Researcher: An aspartate on one of the target's helices stands out, with the antibody's third heavy-chain loop gathered around it. The target is a transposase IS200-like domain-containing protein from unclassified Methanosarcinales, possibly just one domain of it.

Target sequence: MEAKTTRSSVFHTNYHIVFCPMYRRKVFKDDIAEYLEQFFKKQVEKKGWMLIAIEVRPDHIHLFIEGIPPITRLSDVVKYLKGTSGLSLFRVFPKLRRQFRKGRIWSRNYYVGTAGEVSSETIKRYIERV

Starting antibody Fv: VH: QVQLVQSGSELKKPGASVRISCKASGYDFTDSNINWVRQAPGQGLEWMGWINPDTGKPTYAQAFTGRFVFSLDTSVNTAYLQINSLEAGDTAVYYCARTFLGLKSVLAYWGQGTLVTVSS VL: QSALTQPPSASGSPGQSVTISCTGTSSDIGGGAYFSWYQQHPGSAPKLIIYENSLRRSGVPDRFSGSKSGNTASLTVSGLQAEDEADYYCSSETSSKKVVFGGGTKLTVL

Computed backbone of the complex, before any changes:
Amino acid sequence: MEAKTTRSSVFHTNYHIVFCPMYRRKVFKDDIAEYLEQFFKKQVEKKGWMLIAIEVRPDHIHLFIEGIPPITRLSDVVKYLKGTSGLSLFRVFPKLRRQFRKGRIWSRNYYVGTAGEVSSETIKRYIERV
Amino acid sequence: QVQLVQSGSELKKPGASVRISCKASGYDFTDSNINWVRQAPGQGLEWMGWINPDTGKPTYAQAFTGRFVFSLDTSVNTAYLQINSLEAGDTAVYYCARTFLGLKSVLAYWGQGTLVTVSS
Amino acid sequence: QSALTQPPSASGSPGQSVTISCTGTSSDIGGGAYFSWYQQHPGSAPKLIIYENSLRRSGVPDRFSGSKSGNTASLTVSGLQAEDEADYYCSSETSSKKVVFGGGTKLTVL
């Protein structure tokens, strides 16, 4: 079943964003996972956006965000979230530098799309490619 | 999953010693300092210090640099607080607590507490 | 005698908001200090509810919020409920890299 848009409806677009750490390291566990969830919730709130859901897996994260203005470039959203979280993760968990010797925790690529059933295979392929 | 389980309550006379244990599970014991916190009856929380399980090095709050000794047995993931020459004023609940991995001053996980009563 | 000063008590009615302050002395608590908040019910160990000034511990309701201005931290409890009746402690790191607690605030729900 495909989702369909009608002209008589206003839809709240949920953006689905997926990041992976460099080399798909399995680092987001326990305290680090909790920190990331709360950190991203706060960063999204600071922008006036709404974090609908977050899922932290050991080797990737899912962010479901609503309320991003249409004029805002999604690449700028990703740059902001990766940039602020990367700096904060290294400050709070300095031992992560042992696994990210070039000083970059997030891989360059990311997935962004509208939330939907069709996107799960595309996301799986993105995660597996890292 | 992270658990800190402390030894049971103690009733002691002045001048005796006591050793409280704090057994950690659910994480790599060497990843976080074990803190000790005192709470006298009806009083607030008082940080006593911590011990670094990676180095074995204790750090004491100024008020606790004498009769209080922190130690470890990493083979059983256990931290110890020994109180020597007990005084009536040592009557309190003693907590062990673990920090977030990188936030040394943020006590994210707590033991259930150990009541030590010092009575003549 | 603590480097962090809290009011000894606070109160509010169900559904209202209460704010508890925590002020550090500039000699012991730097202007860039990070604050944490702990909740303690009678007979129980303290529980971390807020850290890094405003980050909420997992499982803590959204009605708990933290903020900081200068060397004063604030804990706000909105939509006050009976189970929020507890002692609340702020905490920070001293300039010598040691932990300090405030004296605690007893929150009463009327």

How do they meet?

Modeller: Every structure here, and every gain, loss or tie, is computed rather than measured. Numbering runs sequentially along each chain, with HC for heavy and LC for light. The aspartate is target D31, which forms a salt bridge with HC R98 and hydrogen bonds with HC Y109 and the backbone of HC L101. HC F100, L101 and L103 supply nonpolar contacts. LC CDR-L2 lies along target E34, Y35, Q38 and K42, and reaches R91. This starting antibody is the working design until a mutant outranks it.

Researcher: What happens with HC G102L and LC Y51H?

Modeller: That mutant ranks far worse, with no reliable placement on the target. HC G102, in CDR-H3, only grazes target V92 and F93, while framework residue LC Y51 rests on target Y35. Leucine may crowd the loop, or histidine may cover Y35 poorly, but the pairing hides which matters.

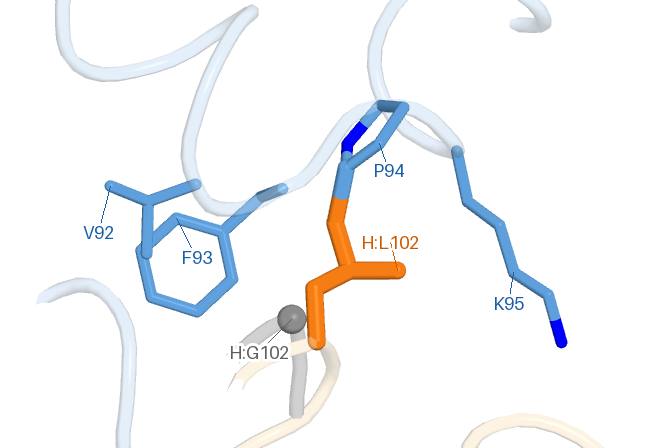
HC G102L beside target V92, F93, P94 and K95, with the old side chain gray, the new orange and the target blue. Throughout, dashed lines are the polar contacts of just the one model drawn; the text goes by what most predictions agree on, which may be fewer bonds.

Researcher: And HC Y109F with LC L55W?

Modeller: The modelled interface deteriorates sharply, leaving no dependable pose. Phenylalanine lacks the hydroxyl that HC Y109 offers target D31. LC L55 nestles against target Y35, Q38 and K42, where tryptophan could be too bulky.

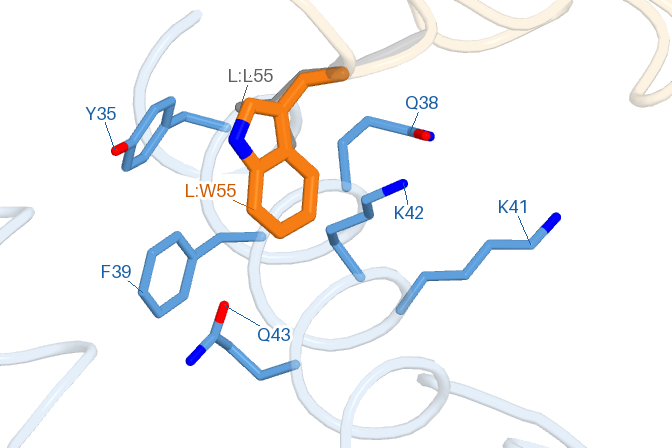
LC L55W laid onto the earlier design's pose, near target Y35, Q38, F39 and K42.

Researcher: How do HC R98Y and LC L55I fare?

Modeller: They are far inferior by the score, and the binding position becomes uncertain. Tyrosine cannot supply the positive charge that HC R98 pairs with target D31. Isoleucine keeps the size of LC L55 but branches nearer the backbone, which may alter its fit against the helix.

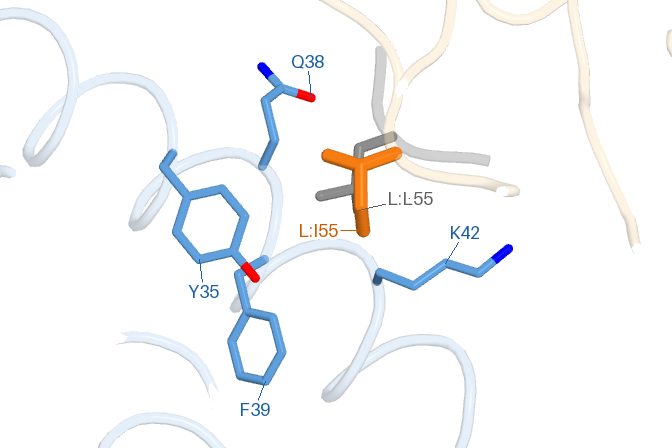
LC L55I with target Y35, Q38, F39 and K42.

Researcher: What about HC F100Y plus HC Y109W?

Modeller: By the model, this mutant is much less likely to bind, and no convincing complex emerges. HC F100 lies against target D31 and E34, where an added hydroxyl needs room and a partner. Tryptophan at HC 109 can donate a hydrogen bond, though perhaps not in the geometry D31 requires.

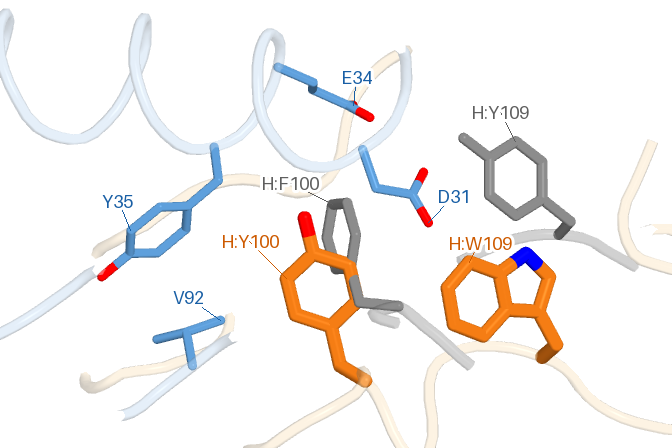
HC F100Y and HC Y109W near target D31, E34, Y35 and V92.

Researcher: Take HC F100K with LC R57K.

Modeller: It ranks far worse and has no trustworthy pose. Lysine at HC 100 might seem suited to acidic target D31 and E34, but it gives up a broad ring for packing. LC R57 lies against E34 and forms a salt bridge with it; lysine retains that charge. The two effects cannot be separated here.

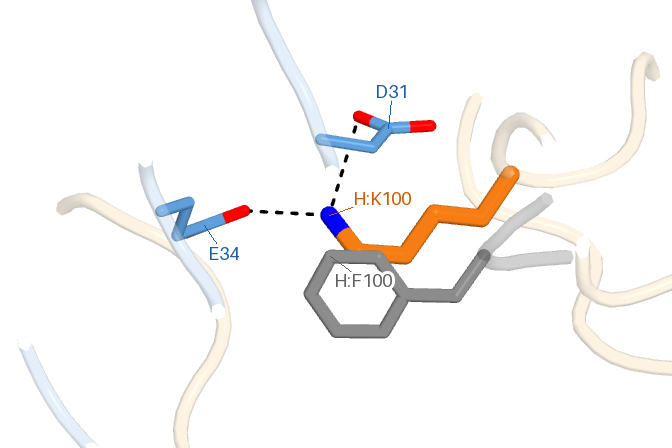
HC F100K beside target D31 and E34.

Researcher: What do HC R98N and LC E52D do?

Modeller: The score finds them greatly inferior, with the antibody's placement unresolved. Both alter salt bridge partners. Asparagine removes the charge facing target D31, while aspartate keeps the charge of LC E52 but may fall short of target R91. We stay with the starting design.

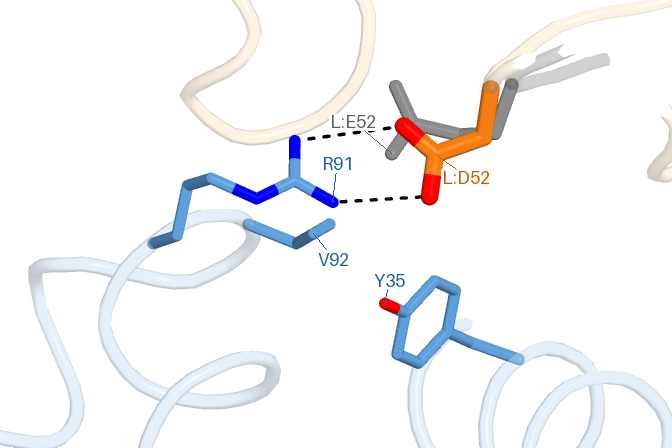
LC E52D near target Y35, R91 and V92.

Researcher: And HC T99S together with HC A108L?

Modeller: The modelled interface improves, and this becomes the working design. In CDR-H3, serine 99 only brushes target D31, as threonine did, and leucine 108 brushes it where alanine had no steady contact.

The larger changes lie elsewhere. HC F100 gains packing on target F93, HC L101 gains target I32, and LC Y51 trades contact with target Y35 for a hydrogen bond to E34. HC Y109 loses its bond to D31, and LC R57 its packing on E34. The pair may reseat the loop, though neither mutation can claim the credit alone.

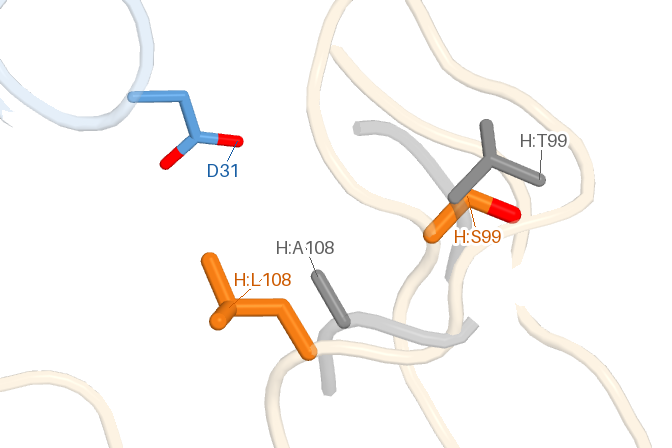
HC T99S and HC A108L with target D31.

Researcher: From there, how does HC L103F with LC S58D do?

Modeller: It is far less likely to bind, by the model, and lacks a credible pose. HC L103 sits against target V92, where a rigid ring may fit badly. LC S58 hydrogen-bonds to target E34 and Q38, so aspartate there would probably set one negative charge against another.

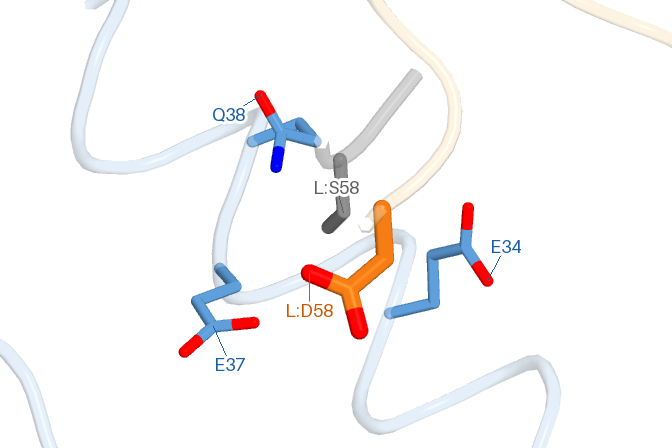
LC S58D near target E34, E37 and Q38.

Researcher: What about HC G102V and HC L103G?

Modeller: This mutant ranks far below the working design, with no settled pose. Glycine at HC 103 removes the side chain covering target V92, and valine restricts the backbone at HC 102. As with the earlier leucine, that position may need glycine's small size or flexibility, although neither replacement comes alone.

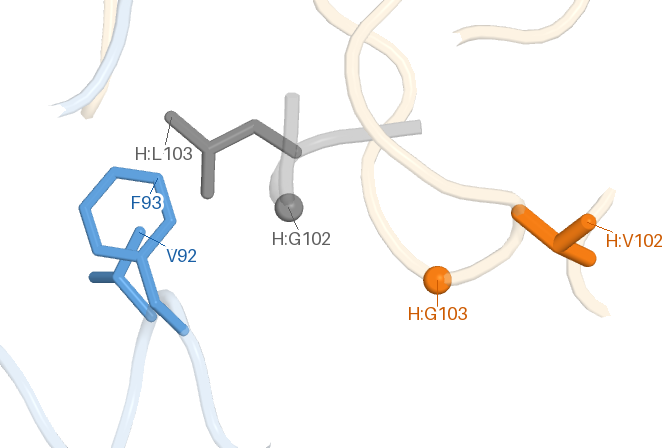
HC G102V and HC L103G laid onto the earlier design's pose, beside target V92 and F93.

Researcher: And HC R98I with LC E52T?

Modeller: The result is far inferior by the score. The salt bridges to target D31 and R91 both disappear, and the antibody adopts a different pose. HC I98 has no steady target contact, while LC T52 lies against target M50. Those charge pairs plausibly help fix where the antibody sits.

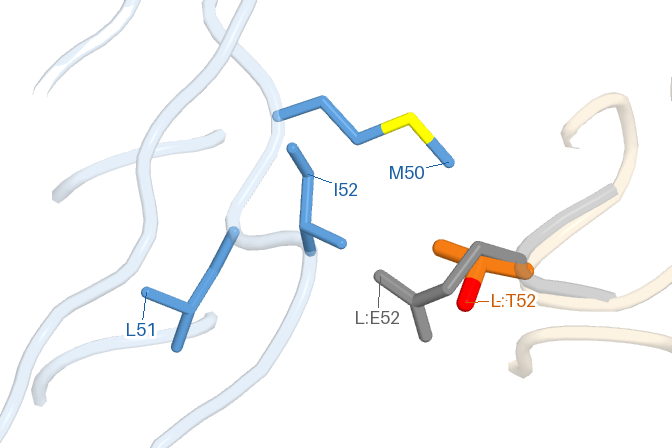
LC E52T near target M50, L51 and I52, with the old binder laid onto the new pose.

Researcher: How about HC L108W and LC L55I?

Modeller: The modelled interface deteriorates, so the working design stays. Tryptophan at HC 108 skims target E34 instead of D31. LC I55 only grazes target Q38, whereas leucine fits against Y35, Q38 and K42, suggesting that shape matters as well as hydrophobicity.

HC F100 also loses its packing on target E34 and Y35, and HC L101 its backbone bond to D31. New polar contacts from HC T30 and D54 to target K95 apparently fail to compensate.

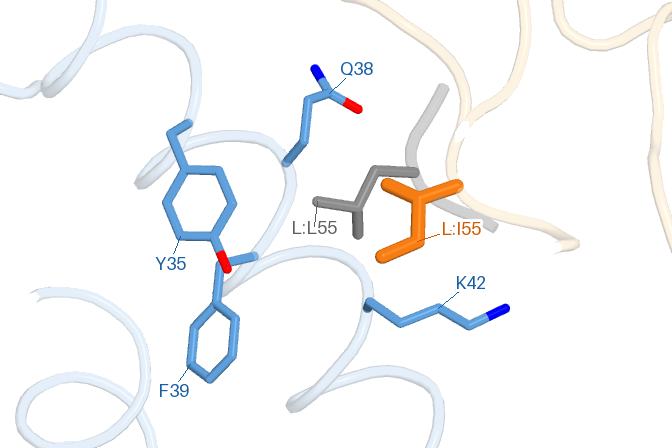
LC L55I with target Y35, Q38, F39 and K42.

Researcher: What comes of HC I34M with LC S95K?

Modeller: It ranks better and takes over as the working design. HC 34 is in CDR-H1 and LC 95 in CDR-L3, and neither has a steady target contact before or after. HC F100 even loses its packing on target F93. The contacts do not explain this gain.

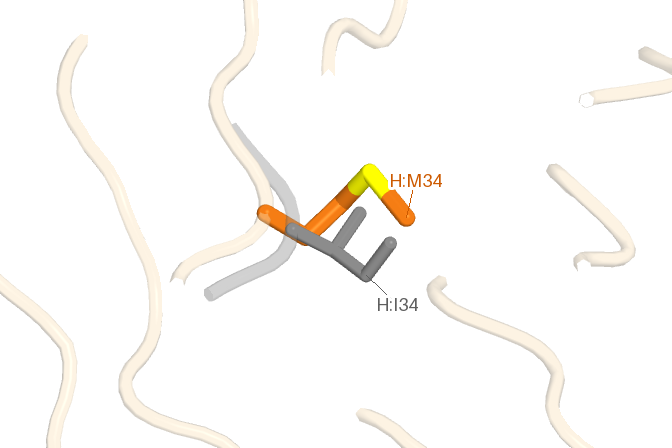
HC I34M, with no target residue close enough to be drawn.

Researcher: And HC F100Y with LC E52I?

Modeller: By the model, binding is much less likely, and no pose is dependable. HC F100 now lies against target D31, E34 and Y35, a setting that may not accommodate a hydroxyl. Isoleucine at LC 52 also leaves target R91 without its acidic partner. Either could be responsible.

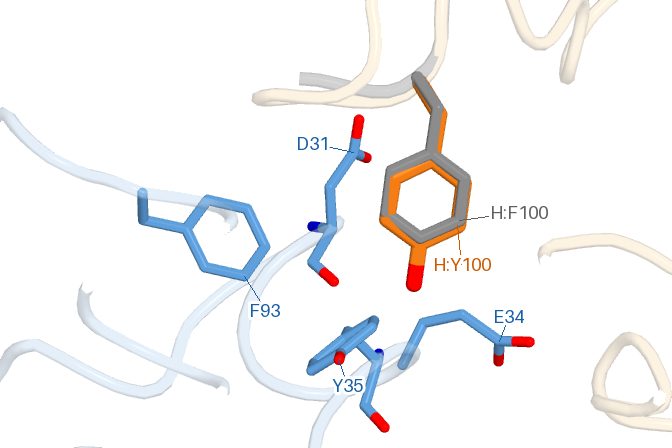
HC F100Y laid onto the earlier design's pose, near target D31, E34, Y35 and F93.

Researcher: What about LC S54T and LC L55V?

Modeller: The mutant ranks far worse, with its placement uncertain. LC S54 rests on target K42, and LC L55 spans Y35, Q38 and K42. Both replacements branch close to the backbone, and valine also has less reach, so CDR-L2 may no longer lie snugly on the helix.

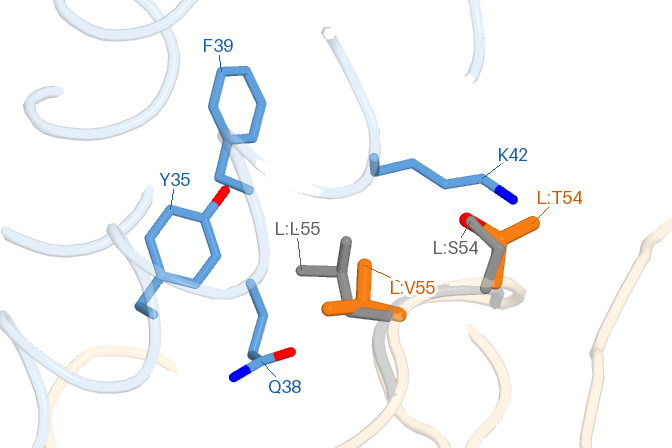
LC L55V and LC S54T laid onto the earlier design's pose, near target Y35, Q38, F39 and K42.

Researcher: How do HC S32H and LC R57K fare?

Modeller: They are superior by the score and are carried forward. HC H32, in CDR-H1, lightly touches target D31, where serine had no steady contact. LC K57 lies against target E34, while the working design's arginine only skims E34 and Q38. Either may help. LC R57K also appears in the poor mutant with HC F100K, so its partner or the different background probably explains that contrast.

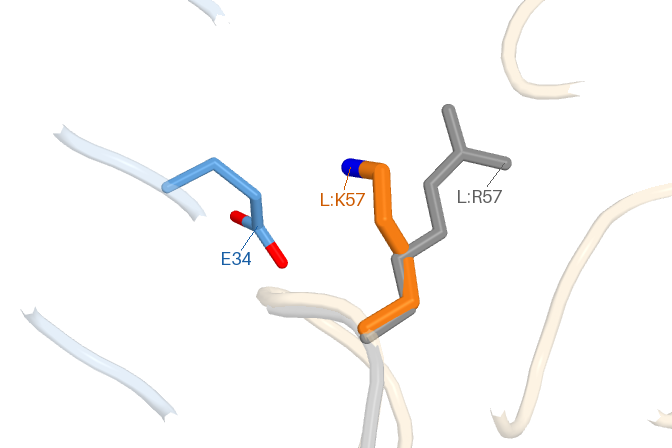
LC R57K beside target E34.

Researcher: Which design is best overall?

Modeller: That one. It ranks far better than the start and has a confidently predicted interface, carrying HC S32H, I34M, T99S and A108L, plus LC R57K and S95K.

Final sequence: VH: QVQLVQSGSELKKPGASVRISCKASGYDFTDHNMNWVRQAPGQGLEWMGWINPDTGKPTYAQAFTGRFVFSLDTSVNTAYLQINSLEAGDTAVYYCARSFLGLKSVLLYWGQGTLVTVSS VL: QSALTQPPSASGSPGQSVTISCTGTSSDIGGGAYFSWYQQHPGSAPKLIIYENSLRKSGVPDRFSGSKSGNTASLTVSGLQAEDEADYYCSSETKSKKVVFGGGTKLTVL

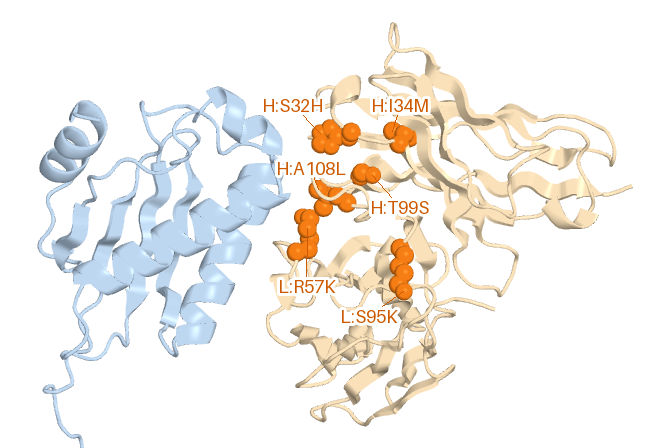
The whole final complex, with the target pale blue, the binder pale orange and side chains that differ from the start as orange spheres.

Researcher: So what does this target want from a binder?

Modeller: The predictions favor opposite charges at two anchors: arginine at HC 98 for target D31, and glutamate at LC 52 for target R91, which LC Y34 also rests against. They favor phenylalanine at HC 100 over target D31, E34 and Y35, with leucines at HC 101 and 103 covering target I32, F93 and V92. HC 101 also offers its backbone to D31. Leucine at LC 55 suits target Y35, Q38 and K42, while target E34 takes hydrogen bonds from LC Y51 and S58 and packing from LC K57.

Since every mutation comes paired, the cautions are inferences. The predictions favor keeping HC G102 and the anchoring charges, and avoiding an acid at LC 58, a shorter acid at LC 52, and bulky or beta-branched replacements at LC 55. The predicted gains come from the edges of the interface and beyond, with those central side chains left intact.